Redesigning a minibinder against a DUF5666 domain-containing protein

A tryptophan on a strand stands out in this binding site, which is otherwise made of loops and stretches of helix. The target is a DUF5666 domain-containing protein from unclassified Acidobacteriota, possibly just one domain of it. Every structure and binding effect here is a prediction, and none of the binders has been made or assayed.

Target sequence: MRSVSTIAVFIAATTAFAAEMPRQLLERISSGTVSESTLLRVIVHPVIRTSGQIFSGTVLKIEHRNSDSSSSLATTRILFRVDAAIRNVRRGQMLEVNEWAGLWQSGERYRAGERVLLFLYPPSKLGLTSPVGNRAGRFPVDRVGRVLIKDPANGRFQPVGIRRAIAAIRQAERE

Starting binder, 77 residues: EEEEEEEEEDDWNLRQFEKLAKFIEKQLKGGLDPTDRFIFLDFLDSLEESITESRRPKRRKRFKAIFEPLREKILDQ

In silico complex, binder last:
Amino acid sequence: MRSVSTIAVFIAATTAFAAEMPRQLLERISSGTVSESTLLRVIVHPVIRTSGQIFSGTVLKIEHRNSDSSSSLATTRILFRVDAAIRNVRRGQMLEVNEWAGLWQSGERYRAGERVLLFLYPPSKLGLTSPVGNRAGRFPVDRVGRVLIKDPANGRFQPVGIRRAIAAIRQAERE
Amino acid sequence: EEEEEEEEEDDWNLRQFEKLAKFIEKQLKGGLDPTDRFIFLDFLDSLEESITESRRPKRRKRFKAIFEPLREKILDQ
Repeated sequence: MRSVSTIAVFIAATTAFAAEMPRQLLERISSGTVSESTLLRVIVHPVIRTSGQIFSGTVLKIEHRNSDSSSSLATTRILFRVDAAIRNVRRGQMLEVNEWAGLWQSGERYRAGERVLLFLYPPSKLGLTSPVGNRAGRFPVDRVGRVLIKDPANGRFQPVGIRRAIAAIRQAERE
Repeated sequence: EEEEEEEEEDDWNLRQFEKLAKFIEKQLKGGLDPTDRFIFLDFLDSLEESITESRRPKRRKRFKAIFEPLREKILDQ
């Protein structure tokens, strides 16, 4: 067979790996024996190597662009202010993200003023990007800048302060 | 009324998927870089979740008839 097997294994491992959380780690968070920053480190591990840009930011503007030709896709343009720069962006940068418009219709939407931590694919030649693994590469951030991690056992959000979140992400990059 | 709005939303989603599928087929002829493959697979996965929840089996079947061969073509690159 062609070289598809190598690429398929890489793609499948990346996407499938992001879908699971270690049960033991969840139980230790619930019992108070493991910190929320350790949980963040573990859950971002699958998306780290595929990410091009990593930052927390604030949604400034949303523009929906219809396709104006048969050879183009409708897109959603989201303008972010970078509040905390982690990979390949600068603090205070105005970053424009272009997504296929169907992502807006199928699930996760942005609101102006919303704060998020994003792990985005590297910019492509087509000018499109999106969070790595869809929901896996996107986390809510509260008004004081804490990253919110959803505990899948009870649905409650566990906050991680931004400096601790950055340290956890840096550690995941080294592992 | 509610059922009619759901049908219009499902029709829009299927049309957007068909447009995406044609766009990807065109890009495949020129060769996809690895980043575009990941992005397109994620786009397809996001729609699969939405359409799988649809209560209309004919639309689910039409979606799957396009989705599965296209996903394999992207992986075969």

The binder presents two helices. Helix 1 lies against the target's Leu73, Trp100, Gln105 and Leu126, while helix 2 runs past the target's Tyr121, Asn134, Leu103 and Ser106. Each round applies substitutions to the baseline, the best design so far.

Round 1. The substitutions are T35W/D36M, in helix 2. Binder Thr35 grazes the target's Tyr121, Pro122 and Ser124, and binder Asp36 hydrogen-bonds to target Ser124 and rests on Leu126. The variant underperforms in silico by a wide margin and is dropped. It has no reliable pose from which to read contacts. Tryptophan may be too bulky here, and methionine cannot replace aspartate's hydrogen bond, but the two effects are not separable.

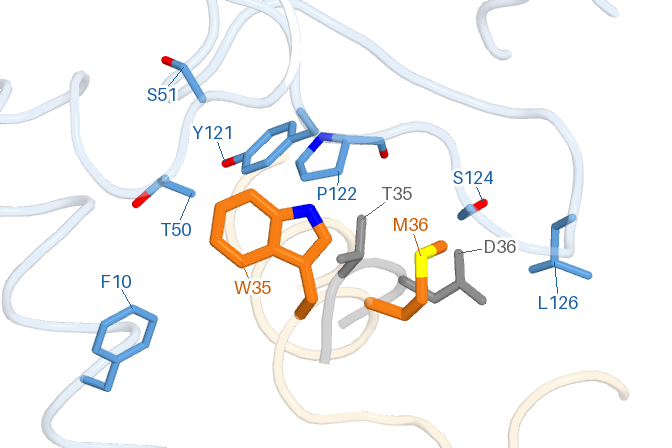
T35W/D36M laid onto the earlier pose near target Tyr121, Pro122, Ser124 and Leu126, with old side chains gray, new ones orange and target residues blue. Here and below, any dashes link polar atoms that lie close in one sampled model; the text counts only contacts that most of the models share.

Round 2. In F43W/Q77M, binder Phe43 lies against the target's Trp100 and Leu103, while the terminal Gln77 has no stable contact. The pair is predicted to be harmless, and the baseline stays. Trp43 keeps both partners, reaches target Leu128 and hydrogen-bonds to Ser130; Met77 stays free. The pose shifts, however, and binder Phe38, Phe40 and Ser50 lose packing, which may cancel the gain.

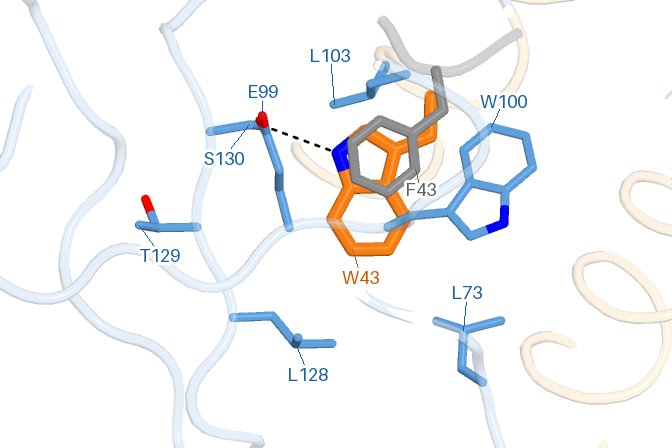
F43W with target Trp100, Leu103, Leu128 and Ser130.

Round 3. Next comes N13F/F17I/I51L. In helix 1, binder Asn13 brushes target Gln105 and binder Phe17 brushes target Trp100; Ile51 in helix 2 has no lasting contact. This variant outperforms the start in silico and becomes the baseline. Phe13 packs against target Gln105, while Ile17 and Leu51 hold no steady contact. The ring's broader surface plausibly helps, though the credit belongs to the set.

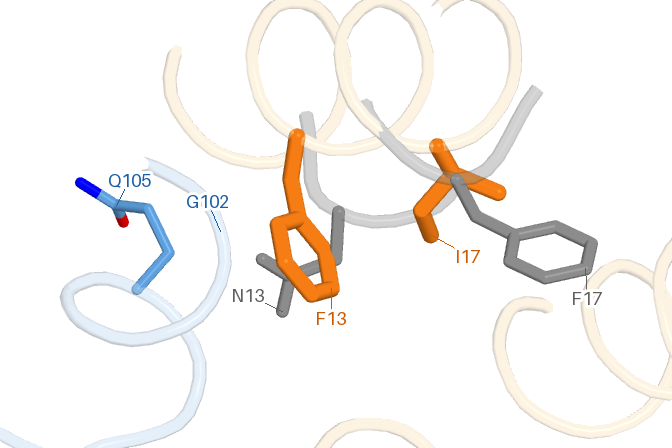
N13F and F17I with target Gly102 and Gln105.

Round 4. Both substitutions in L20I/Q27L fall in helix 1, where binder Leu20 spans the target's Leu73 and Trp100 and binder Gln27 rests on target Leu126. Together they are predicted to be harmful and are discarded. Ile20 keeps only Trp100, and Leu27 merely skims Leu73. The binder shifts, gaining contacts around target Pro122 to Lys125 but losing its packing on Gln105. Isoleucine branches close to the backbone and may not bridge the patch as leucine does.

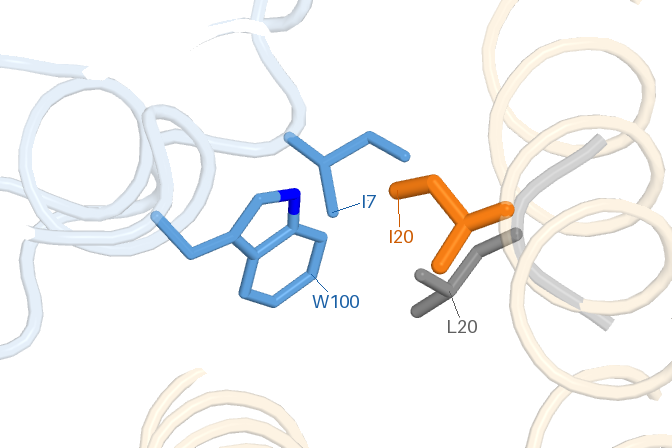
L20I with target Ile7 and Trp100, the old binder laid onto the new pose.

Round 5. Q27G/S46D/E53Q replaces binder Gln27, which touches target Leu126, Ser46, which hydrogen-bonds to target Ser106, and Glu53, which forms a salt bridge with target Arg135. The result is level with the baseline in silico and is not kept. Gly27 and Gln53 lose their contacts, while Asp46 meets the target's Leu103 and Asn134 and pairs with Arg109. One salt bridge seems to stand in for another.

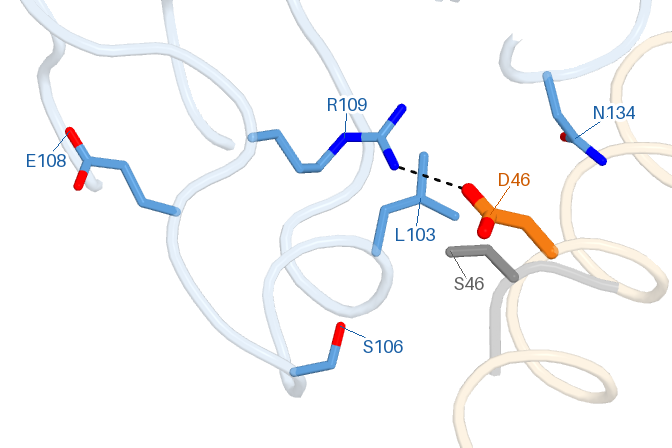
S46D with target Leu103, Ser106, Arg109 and Asn134.

Round 6. L20F/Q27N again changes binder Leu20, on the target's Leu73 and Trp100, and binder Gln27, on target Leu126. It underperforms in silico, so the baseline holds. Phe20 and Asn27 retain the same partners, and the contacts therefore offer no explanation.

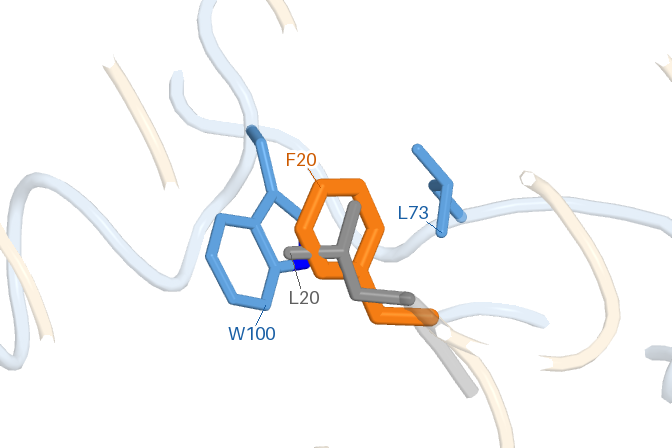
L20F with target Leu73 and Trp100.

Round 7. F38K/I39L/S50R alters helix 2. Binder Phe38 covers the target's Thr50 and Tyr121, binder Ile39 also meets Tyr121, and binder Ser50 packs against target Ser106 and hydrogen-bonds to its backbone. The set is predicted to be harmful and is rejected. Lys38 leaves Tyr121, while Leu39 adds target Leu128. Arg50 pairs with target Glu108 and hydrogen-bonds to Asn134, but sits near the like-charged Arg135. Binder Asp42 also loses its contacts with Asn134. Lost aromatic packing and charge repulsion are both plausible costs.

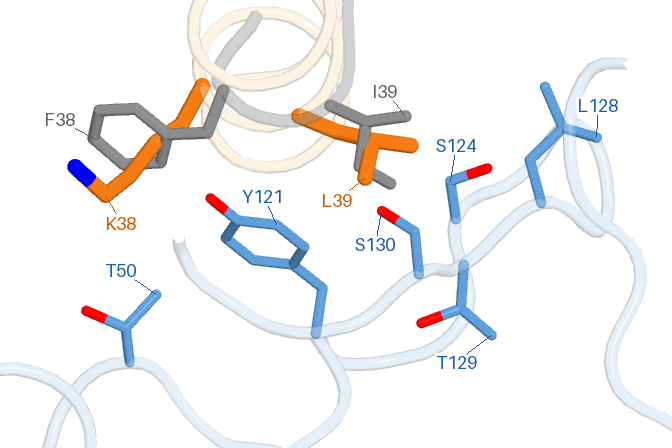
I39L and F38K with target Thr50, Tyr121 and Leu128.

Round 8. With F13H/K26M/I39L, the outgoing binder residues are Phe13 on target Gln105, Lys26 just reaching target Ser71, and Ile39 on target Tyr121. The prediction is that the trio is harmless, and the baseline is unchanged. His13 still lies on Gln105, Met26 settles against Ser71, and Leu39 extends to the target's Leu128 and Thr129. Binder Ser46 loses its hydrogen bond. Leucine appears tolerable at 39, which points to the other substitutions as the trouble in round 7.

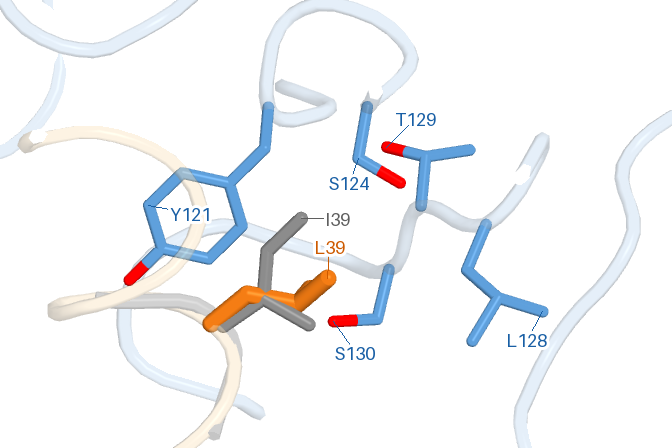
I39L with target Tyr121, Leu128 and Thr129.

Round 9. D33F/D45Q removes two acidic binder residues: Asp33, in the loop between the helices, grazes target Lys125, and Asp45 grazes target Asn134. In silico the variant underperforms severely and is set aside. Phe33 packs against Lys125 and Gln45 has no steady partner, while binder Asp36 loses its hold on the target's Ser124 and Leu126. Asp33 may complement the lysine's charge or stabilize the start of helix 2, although D45Q could share the blame.

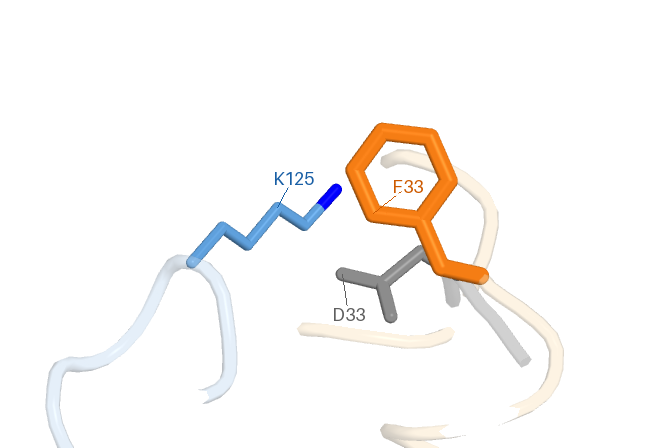
D33F with target Lys125, the old binder laid onto the new pose.

Round 10. The substitutions are T35V/S46A. Binder Thr35 lightly touches the target's Tyr121, Pro122 and Ser124, and binder Ser46 hydrogen-bonds to target Ser106. The pair is predicted to be helpful and joins the baseline. Val35 packs on Pro122, while Ala46 only brushes the target's Leu103, Ser106 and Asn134. Valine offers a nonpolar surface of threonine's size to the proline ring, and alanine favors a helix. Either could outweigh the lost hydrogen bond.

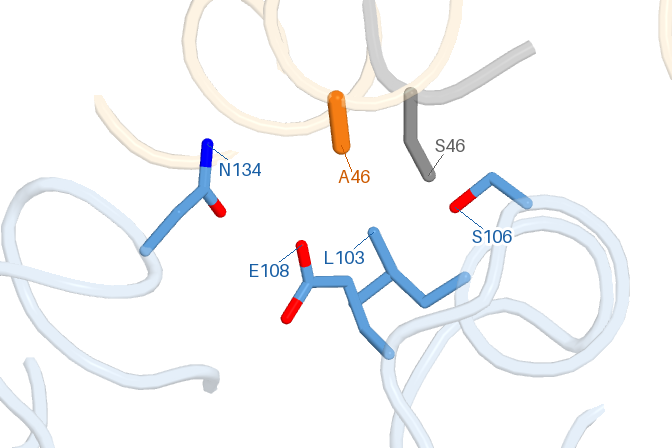
S46A with target Leu103, Ser106 and Asn134.

Round 11. In L20F/E53Q, binder Leu20 again starts on the target's Leu73 and Trp100, while binder Glu53 now only skims target Arg135. The baseline outperforms this variant in silico and stays. Phe20 keeps both partners and Gln53 has none, but binder Phe13 comes off target Gln105 and binder Phe38 off target Thr50. Since E53Q was tolerated in round 5 and L20F also featured in round 6, the larger ring is the likelier cause.

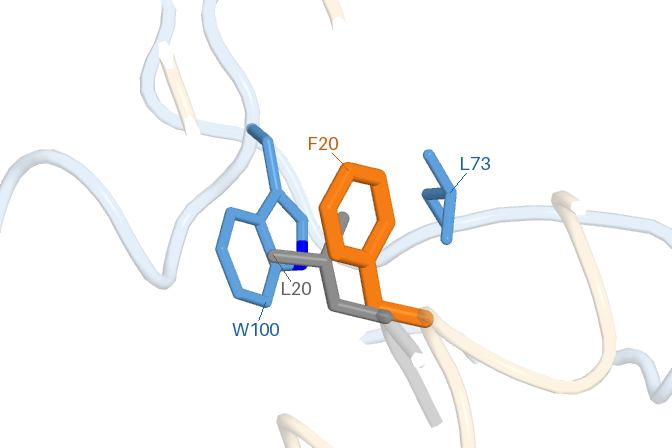
L20F beside target Leu73 and Trp100.

Round 12. D42S/A46L/E53V runs along helix 2. Binder Asp42 hydrogen-bonds to the target's Tyr121 and Gly133 backbone, and to Asn134 through its own backbone. Binder Ala46 lightly touches target Leu103, Ser106 and Asn134, and binder Glu53 skims target Arg135. The combination is predicted to be very harmful and is abandoned. Ser42 keeps only packing on Tyr121, Leu46 meets the target's Leu103, Glu108 and Asn134, and Val53 is free. Losing the hydrogen-bond network is the probable cost, though crowding by leucine may contribute.

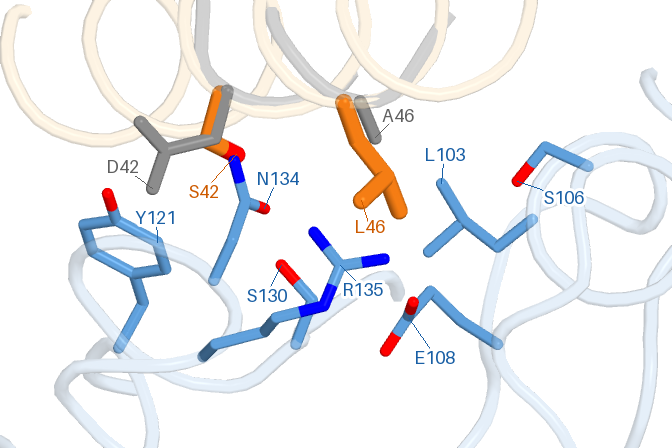
D42S and A46L with target Leu103, Glu108, Tyr121 and Asn134, the old binder laid onto the new pose.

Round 13. For K19Q/D33E/R37K, binder Lys19 begins hydrogen-bonded to the target loop at Ser67, Ser69 and Ser72. Binder Asp33 grazes target Lys125, and binder Arg37 lies on target Ile7. These substitutions are predicted to be harmless but are not adopted. Gln19 only brushes the loop, Lys37 loses contact, and Glu33 packs against Lys125. The loop hydrogen bonds seem dispensable, and unlike round 9 this variant keeps a negative charge at 33.

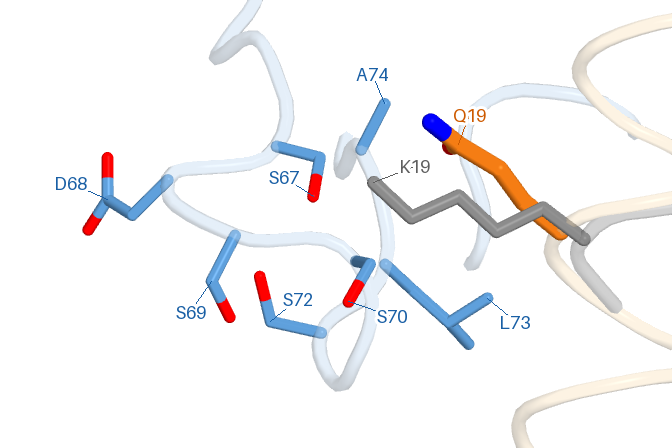
K19Q with target Ser67, Ser69, Ser72 and Leu73.

Round 14. G30K/L47A changes binder Gly30, in helix 1, and Leu47, in helix 2. Neither steadily touches the target in this baseline, although Leu47 met target Trp100 in the starting design. The variant outperforms in silico and is carried forward. Lys30 makes no stable contact, but Ala47 packs on Trp100, and binder Phe23 gains target Ser72 as binder Phe38 leaves target Thr50. A smaller side chain may let helix 2 sit closer to the tryptophan, and replacing glycine may steady helix 1.

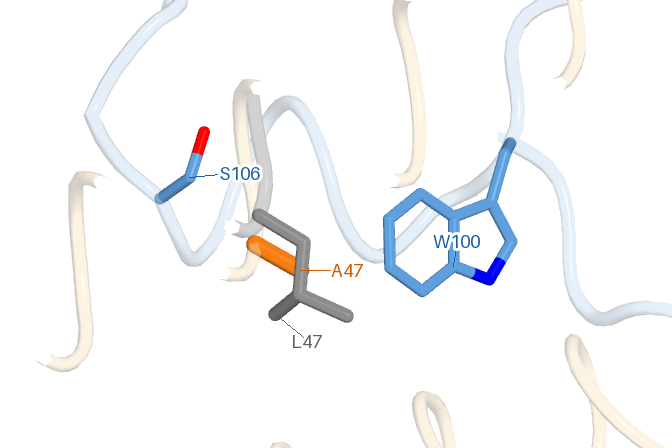
L47A with target Trp100 and Ser106.

Round 15. In K19N/F43W, binder Lys19 now only grazes the target's serine-rich loop, and binder Phe43 lies on the target's Trp100 and Leu103. The variant matches the baseline in silico and does not replace it. Asn19 hydrogen-bonds to target Ser67 and the backbone of Ser72 and Ala74. Trp43 spreads onto the target's Leu73, Glu99 and Leu128 and hydrogen-bonds to Ser130. As in round 2, binder Phe40 loses target Leu126, so the larger ring may trade one contact for another.

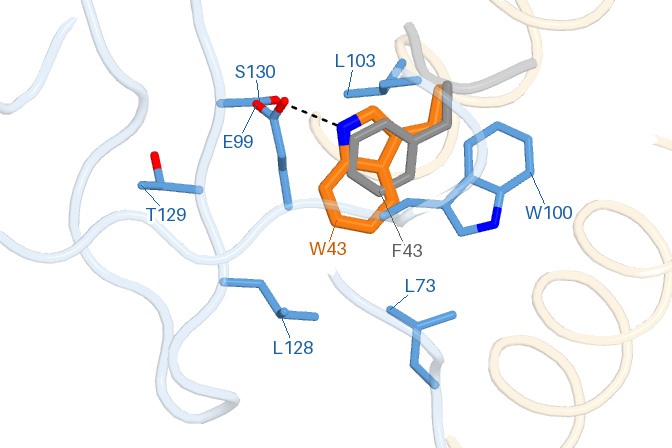
F43W with target Leu73, Trp100, Leu103, Leu128 and Ser130.

The best design is the round 14 variant, which carries N13F/F17I/G30K/T35V/S46A/L47A/I51L. It far outperforms the start in silico, and its interface is predicted with confidence.

Final binder: EEEEEEEEEDDWFLRQIEKLAKFIEKQLKKGLDPVDRFIFLDFLDAAEESLTESRRPKRRKRFKAIFEPLREKILDQ

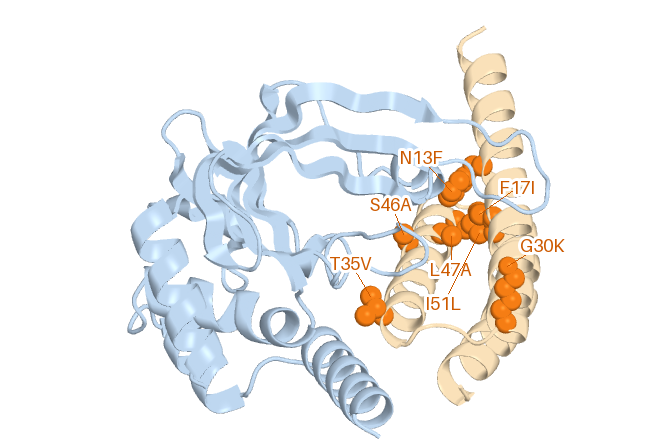
The final complex, with the target pale blue, the binder pale orange and side chains that differ from the start as orange spheres.

The predictions favor nonpolar cover around the target's Trp100 and Leu73, supplied by binder Ile17, Leu20, Phe23, Phe43 and Ala47. Fit appears to matter more than size: leucine is preferred at 20, and tryptophan at 43 brings no net gain. They also favor rings at binder positions 12 and 13 against target Gln105, Phe38 and an aliphatic residue at 39 against target Tyr121, and valine at 35 against target Pro122.

The favored polar anchors are binder Asp42, bonded to the target's Tyr121, Gly133 and Asn134, and binder Asp36, bonded to target Ser124. An acidic residue at 33 beside target Lys125 and alanine at 46 complete the pattern. The predictions argue against removing those acids, placing bulky hydrophobic residues at 35 or 46, or introducing positive charge at 38 or 50. Because substitutions were always tried in groups, each single-position preference remains an inference.